# Fitting a nanobody to a Chloroflexota virulence factor domain-containing protein

How does a binder cover a surface where aromatic rings and methionines lie beside acids and amides? Burying nonpolar groups is generally favorable, but polar groups stripped of water need new partners. This is the problem posed by a site on the target, a virulence factor domain-containing protein from Chloroflexota. All structures and binding effects here come from computation, not measurement.

Target sequence: MFLRILNLKVRIMYWKEIPVQVQATDDSETQSLQLEPRFQEAVDAVSMMEGSYGSDEYLDAWEWGEYTEIQGELSEVLKLVANRYNKGMPRDFVSKLRDLHRDGSRKTRPGSIDGWIKSD

Starting nanobody (VHH): ELQLVESGGGLVQAGGSLTVSCAASGRTISTIEIGWSRQAPGKERELVAGITATGKIYYADTVKGRFTISRDNAKNTLYLQMNSLKPEDTAMYYCAAAAFDAGGRMKRYWGQGTQVTVSG

Predicted complex (target, then binder):
């Protein structure tokens, strides 16, 4: 019995710069994995802080980041990528976003805070 | 597909109380953003109250202390209890939800609305 090693296309669902879900596809199958609850909780907190909650801006800000290619087994790659966010995003990232928002330096595009993730 | 049907609207005297309901079908509401918006004739639709995907409750300032949002997950039904009603609360009340569709896009779902008219 062999593990099926394929070129997977992986992307992240964001609300503005906040990641919430990982999706992977291999041409025939697509699977998704939600990140830990603290990421959706961050969306709720930041949308209320910035005043966009309940507006069209809030809804329009949900978007997929760019695909990356990763070789591996679909369910294992999903867990690996999700763990990068779940374990690596600083526990205080919402406070950092609030500070950046207040000083006008917040960058709200998908992937803008992925550099905060600690590797390994 | 998610469908939302409001009921319970009607005519009520100023100072009175009324509960409106939103029956959901096709999808459970326990893990999605759902809430109430209202629109008076000639005015913009406004968010009145909401429950976020993580269960946090929001109220517009104009209804805080008078309105209570709740849901019954077993009945898949959202409620709005309205107390101390004022003529300014006269509007069509819409149940609204935000959820990802099968294509991975955030989509807003609306009910048909239920009319609330406050006299006196």
């Amino acid at each position: 019995m062999f593990l099926r090693i394929l070129n997977l296309k992986v992307r992240i669902m964001y609300w503005k710069e906040i990641p919430v879900q990982v999706q992977a596809t291999d041409d025939s199958e697509t699977q998704s994995l939600q990140l830990e609850p603290r990421f959706q909780e961050a969306v709720d907190a930041v949308s209320m802080m910035e005043g966009s909650y309940g507006s069209d801006e809030y809804l329009d800000a949900w978007e997929w980041g760019e695909y990356t290619e990763i070789q591996g087994e679909l369910s294992e790659v999903l867990k690996l990528v999700a763990n990068r966010y779940n374990k690596g995003m600083p526990r205080d990232f919402v406070s950092k976003l609030r500070d950046l928002h207040r000083d006008g330096s917040r960058k709200t595009r998908p992937g803008s805070i992925d550099g905060w993730i600690k590797s390994d | 597909e998610l469908q939302l049907v409001e009921s319970g609207g009607g005519l009520v005297q100023a100072g009175g109380s009324l509960t409106v309901s939103c029956a959901a079908s096709g999808r459970t509401i326990s893990t999605i953003e759902i809430g109430w918006s209202r629109q008076a004739p000639g005015k913009e639709r406004e968010l009145v109250a909401g429950i976020t995907a993580t269960g946090k409750i929001y109220y517009a300032d104009t209804v805080k202390g008078r309105f209570t949002i709740s849901r019954d997950n077993a009945k898949n039904t959202l409620y709005l209890q309205m107390n101390s009603l004022k003529p300014e609360d006269t509007a069509m009340y819409y149940c609204a939800a935000a959820a990802f569709d099968a294509g991975g896009r955030m989509k807003r779902y609306w009910g048909q609305g239920t009319q609330v008219t406050v006299s006196g």

Numbering is sequential along each chain and follows no antibody scheme. Each design is compared with the working design, the best one so far.

## 1. M106I

Q: What happens to binding with M106I in CDR3?

A: It is predicted to weaken. Binder Met106 rests against target Leu59 and Trp62, and with isoleucine the nanobody cannot be placed reliably. A shorter, branched side chain may fit this patch less well than flexible methionine.

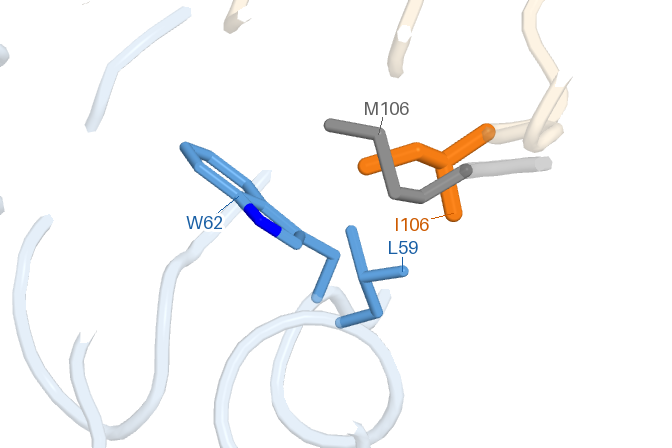
M106I beside target Leu59 and Trp62, with the old side chain gray, the new one orange and target residues blue. Here and below, any dashes link polar atoms that lie close in one sampled model; the text counts only contacts that most of the models share.

## 2. F100Y

Q: Does the F100Y design gain or lose affinity?

A: It loses predicted affinity. In CDR3, Phe100 lies against target Met13 and Trp62, whereas the tyrosine design has no dependable binding geometry. The added hydroxyl may be hard to accommodate in these nonpolar surroundings.

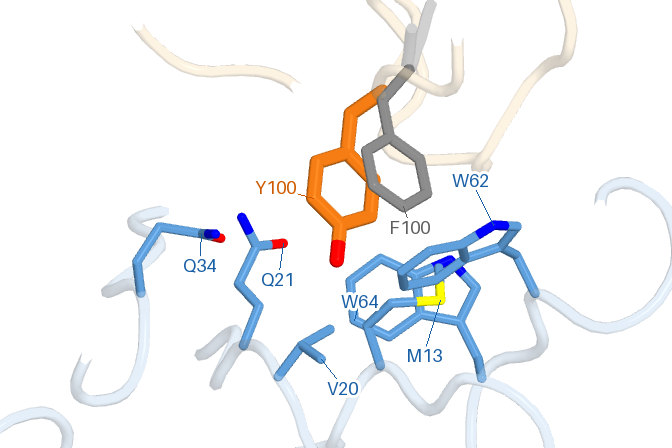
F100Y with target residues including Met13, Val20 and Trp62.

## 3. R105E

Q: Is R105E likely to hurt the interaction?

A: No, it is predicted to help. Arg105 in CDR3 has no lasting contact with the target, while glutamate forms a hydrogen bond to target Trp64. Its carboxylate is a good acceptor, which plausibly explains the gain. R105E joins the working design.

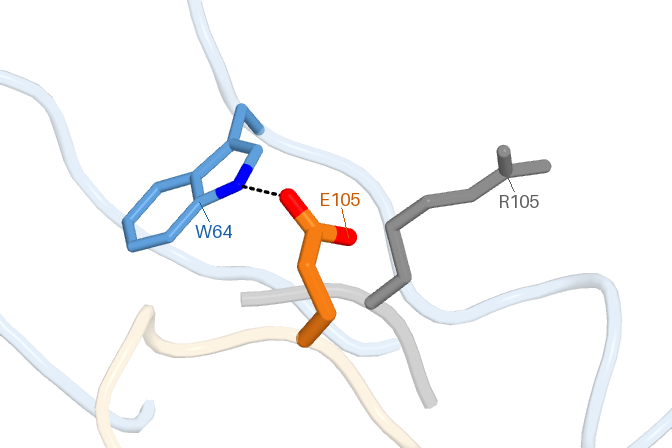
R105E beside target Trp64.

## 4. I51T+T52N

Q: Would I51T+T52N in CDR2 make the binder better?

A: Probably not; it looks far worse in the model. Binder Ile51 only grazes target Tyr53, but binder Thr52 touches that ring and hydrogen-bonds to target Asp44. The new design has no trustworthy placement. Disturbing the threonine's contacts may be responsible, though the two substitutions cannot be judged separately.

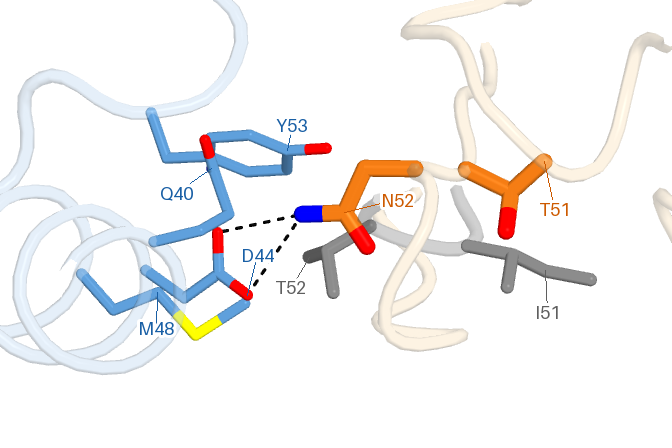
I51T+T52N with target Gln40, Asp44, Met48 and Tyr53.

## 5. E33V

Q: What happens to binding with E33V in CDR1?

A: Predicted binding gets much weaker. In the working design, Glu33 leans on target Tyr53 and hydrogen-bonds to it. With valine, the arrangement of the complex is uncertain. This suggests that the position needs reach and a polar tip, and valine has neither.

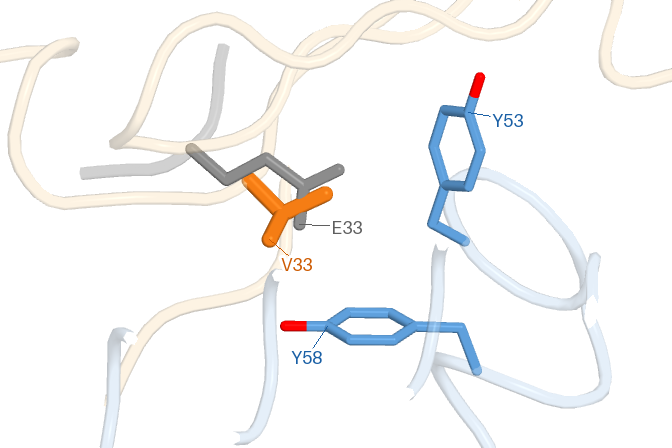
E33V near target Tyr53 and Tyr58.

## 6. G104I

Q: Does G104I raise or lower affinity?

A: It sharply lowers computed affinity. Gly104 in CDR3 just brushes target Met13, Gln21 and Trp64, and no convincing complex emerges with isoleucine. A bulky side chain may crowd this spot or prevent a backbone shape that glycine allows.

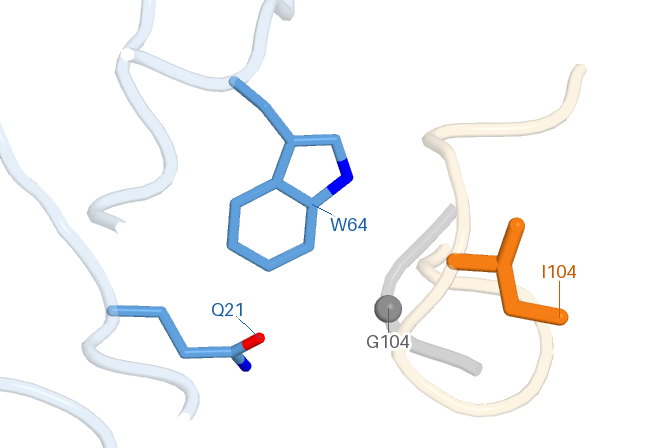
G104I near target Gln21 and Trp64.

## 7. F100N

Q: Is F100N likely to harm binding?

A: Yes, the predicted harm is large. The binder gives up the ring that meets target Met13 and Trp62, and its position becomes unclear. Small, polar asparagine probably cannot replace that hydrophobic surface.

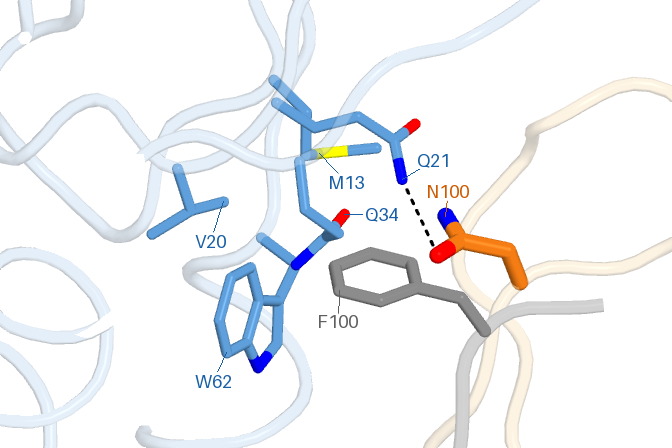
F100N with target residues including Met13, Gln21 and Trp62.

## 8. A53P

Q: Would A53P in CDR2 improve the binder?

A: Probably not; predicted binding is about the same. Proline touches target Gln40 as alanine does, so the loop seems to tolerate its ring. Binder Lys56 also picks up a contact with target Met48, without evident benefit. The working design keeps alanine.

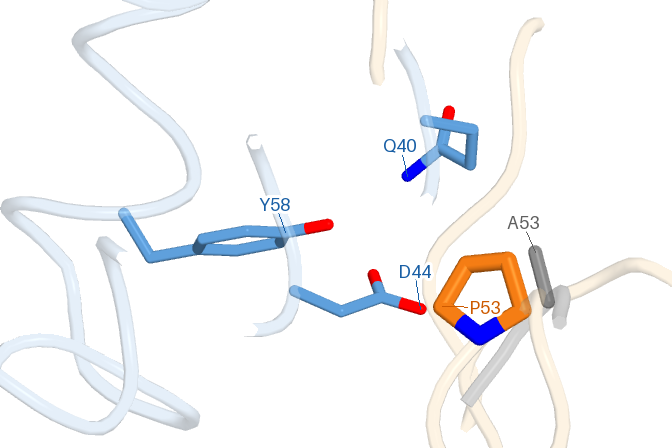
A53P with target Gln40, Asp44 and Tyr58.

## 9. A102S

Q: What does A102S do to binding?

A: Very little, by prediction. Neither alanine nor serine at this CDR3 position keeps in contact with the target, so the hydroxyl presumably has nothing to engage. The substitution is not kept.

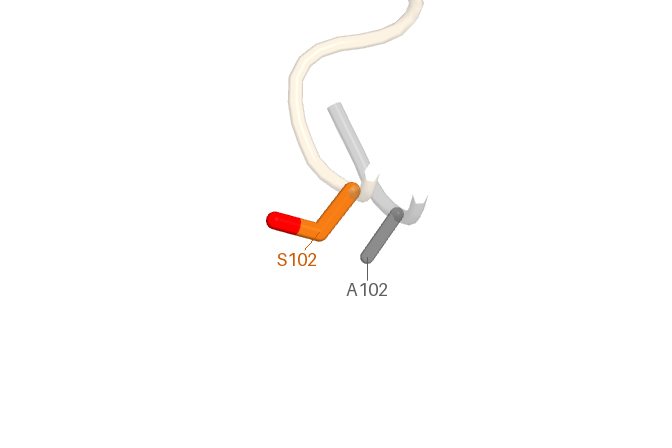
A102S, with no target residue near enough to draw.

## 10. T52W+A98W

Q: Does the T52W+A98W design gain or lose affinity?

A: It is predicted to lose a great deal. Binder Thr52 engages target Asp44 and Tyr53, while Ala98 in CDR3 scarcely reaches target Leu59. With both tryptophans, the model finds no reliable fit. Crowding or loss of the threonine's hydrogen bond could be the cause, but neither substitution can be blamed alone.

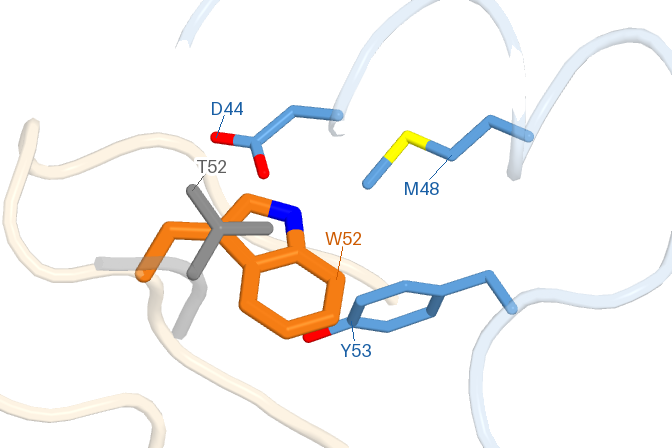
T52W, with the variant overlaid on the earlier design's pose, near target Asp44, Met48 and Tyr53.

## 11. F100L

Q: Is F100L likely to hurt the interaction?

A: Yes, it is expected to hurt badly. Leucine keeps binder position 100 hydrophobic, yet the nanobody no longer settles into a clear position. Target Met13 and Trp62 apparently favor a broad, flat ring over a branched aliphatic group.

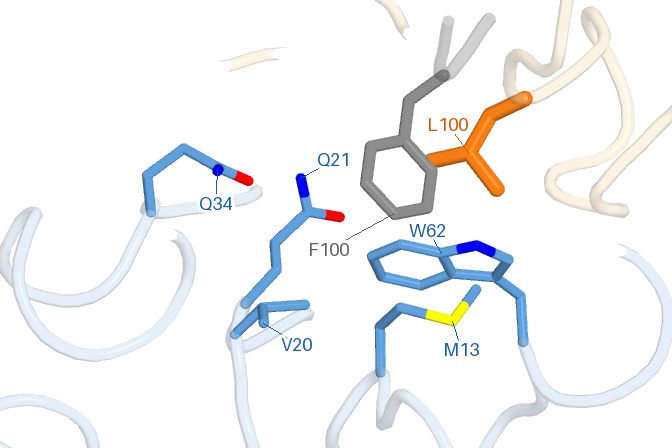
F100L with target residues including Met13, Val20 and Trp62.

## 12. F100K

Q: Would F100K make the binder better?

A: Probably not; the prediction is far worse, and the binding geometry is unresolved. Lysine would bring a charge to where the binder's phenyl ring meets target Met13 and Trp62, and burying it there is probably costly.

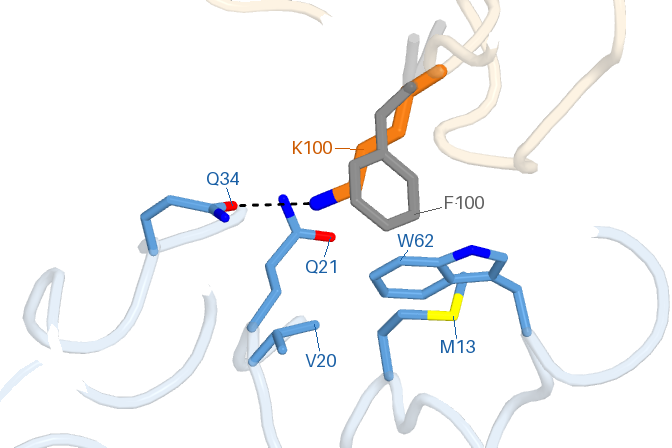
F100K with target residues including Met13, Gln34 and Trp62.

## 13. E33R+Y58F

Q: What happens to binding with E33R+Y58F?

A: It improves greatly in the prediction. Binder Arg33 stays against target Tyr53 but trades glutamate's hydrogen bond to that residue for bonds to target Gln40 and Tyr58, plus a salt bridge with Asp44. In CDR2, binder Phe58 keeps the contact with target Tyr53 and adds Met48.

Other binder residues adjust. The Ala53 backbone replaces Thr52 as hydrogen-bond partner to target Asp44, and Phe100 reaches target Val20, while Thr52 leaves target Tyr53 and Thr54 leaves target Gln40. A positive charge beside the target's aspartate is an appealing explanation, but this comparison cannot divide the credit. Both substitutions enter the working design.

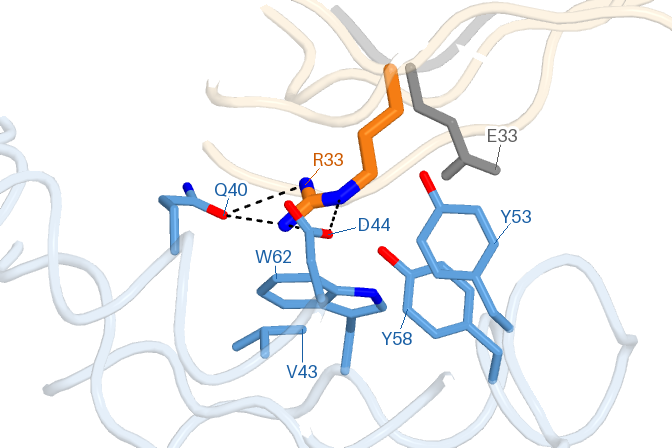
E33R with target residues including Gln40, Asp44, Tyr53 and Tyr58.

## 14. R33E+F58S

Q: Does R33E+F58S raise or lower affinity?

A: It greatly lowers modelled affinity. Both new side chains touch only target Tyr53, so arginine's polar network and phenylalanine's contact with target Met48 disappear. Binder Thr52 takes back the hydrogen bond to target Asp44 from Ala53, and the backbones of binder Ile51 and Thr52 bond to target Tyr53. These gains apparently cannot offset the combined losses.

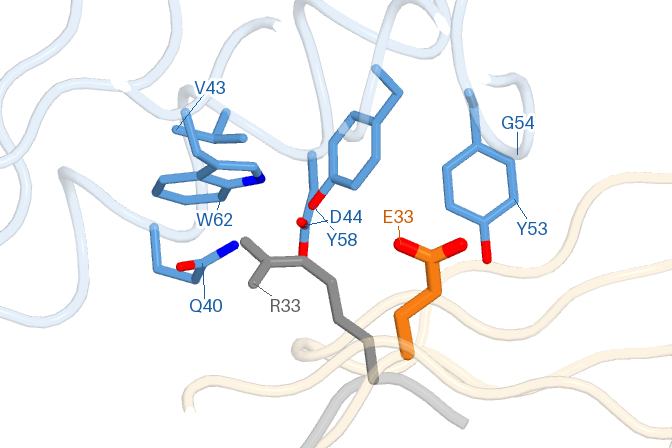
R33E with target residues including Gln40, Asp44 and Tyr53.

## 15. R33Q

Q: Is R33Q likely to harm binding?

A: Yes, severely, according to the model. Glutamine touches target Tyr53 and Tyr58 and still hydrogen-bonds to the latter, but lacks arginine's links to target Asp44 and Gln40. Binder Thr52 and Ala53 return to their earlier contacts, and Phe58 loses target Met48. Because only position 33 changes, this design shows that arginine itself matters, probably through its charge and reach.

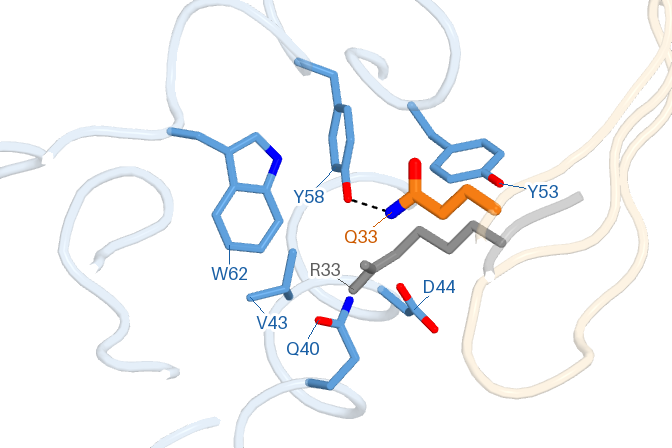
R33Q with target residues including Asp44, Tyr53 and Tyr58.

## 16. F100W

Q: Would F100W improve the binder?

A: Probably not; computed binding is far worse. Binder Phe100 now nestles among target Met13, Val20 and Trp62, and tryptophan yields no credible placement. The larger indole may not fit, so aromatic character alone seems insufficient.

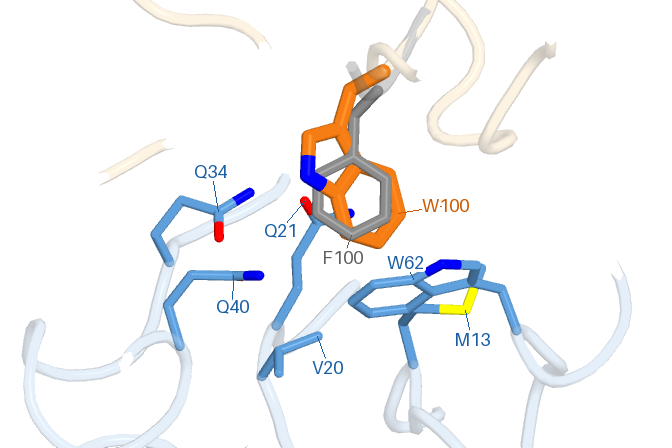
F100W with target residues including Met13, Val20 and Trp62.

## 17. A98Y

Q: What happens to binding with A98Y?

A: It is predicted to improve. Ala98 makes no persistent target contact in the working design. Tyrosine reaches target Tyr58 and Leu59 and hydrogen-bonds to the backbone of target Gly54. It seems to fill unused space while finding a polar partner, and A98Y is kept.

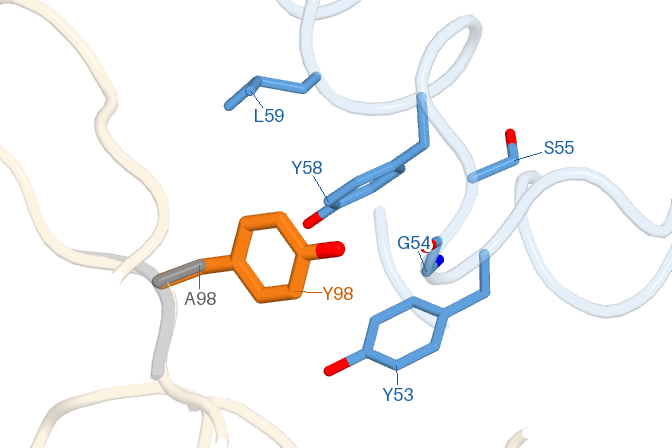
A98Y with target residues including Gly54, Tyr58 and Leu59.

## What this target wants

The best design overall is E33R+Y58F+A98Y+R105E. It is predicted to bind far better than the starting nanobody, and its interface is modelled with confidence.

Final sequence: ELQLVESGGGLVQAGGSLTVSCAASGRTISTIRIGWSRQAPGKERELVAGITATGKIFYADTVKGRFTISRDNAKNTLYLQMNSLKPEDTAMYYCAAYAFDAGGEMKRYWGQGTQVTVSG

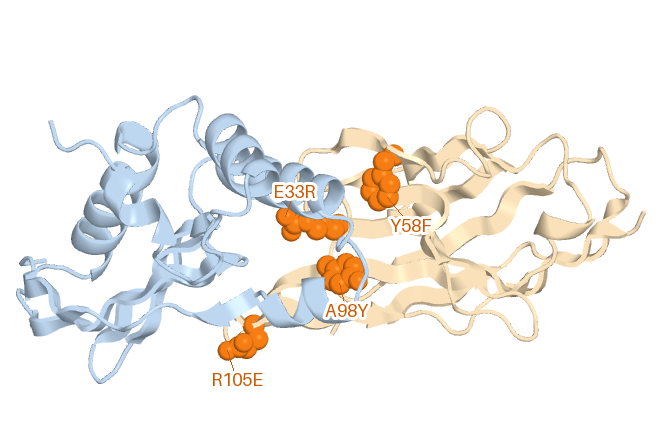
The final complex, with the target pale blue, the binder pale orange and side chains that differ from the start as orange spheres.

The predictions favor arginine at binder position 33, where it pairs with target Asp44, hydrogen-bonds to Gln40 and Tyr58, and lies against Tyr53 and Trp62. At binder position 100 they favor phenylalanine, facing target Met13 and Trp62. Tyrosine does worse there, and asparagine, leucine, lysine and tryptophan do far worse.

Around these anchors, the favored binder has Tyr98 reaching target Gly54, Tyr58 and Leu59, Glu105 bonding to target Trp64, and flexible Met106 beside target Trp62. Binder Phe58 covers target Met48 and Tyr53, although its separate contribution is untested.

The predictions argue against valine, glutamine or glutamate at binder position 33, and against isoleucine at 104 or 106. They also suggest keeping binder Thr52, with the caveat that it is only ever changed alongside another residue.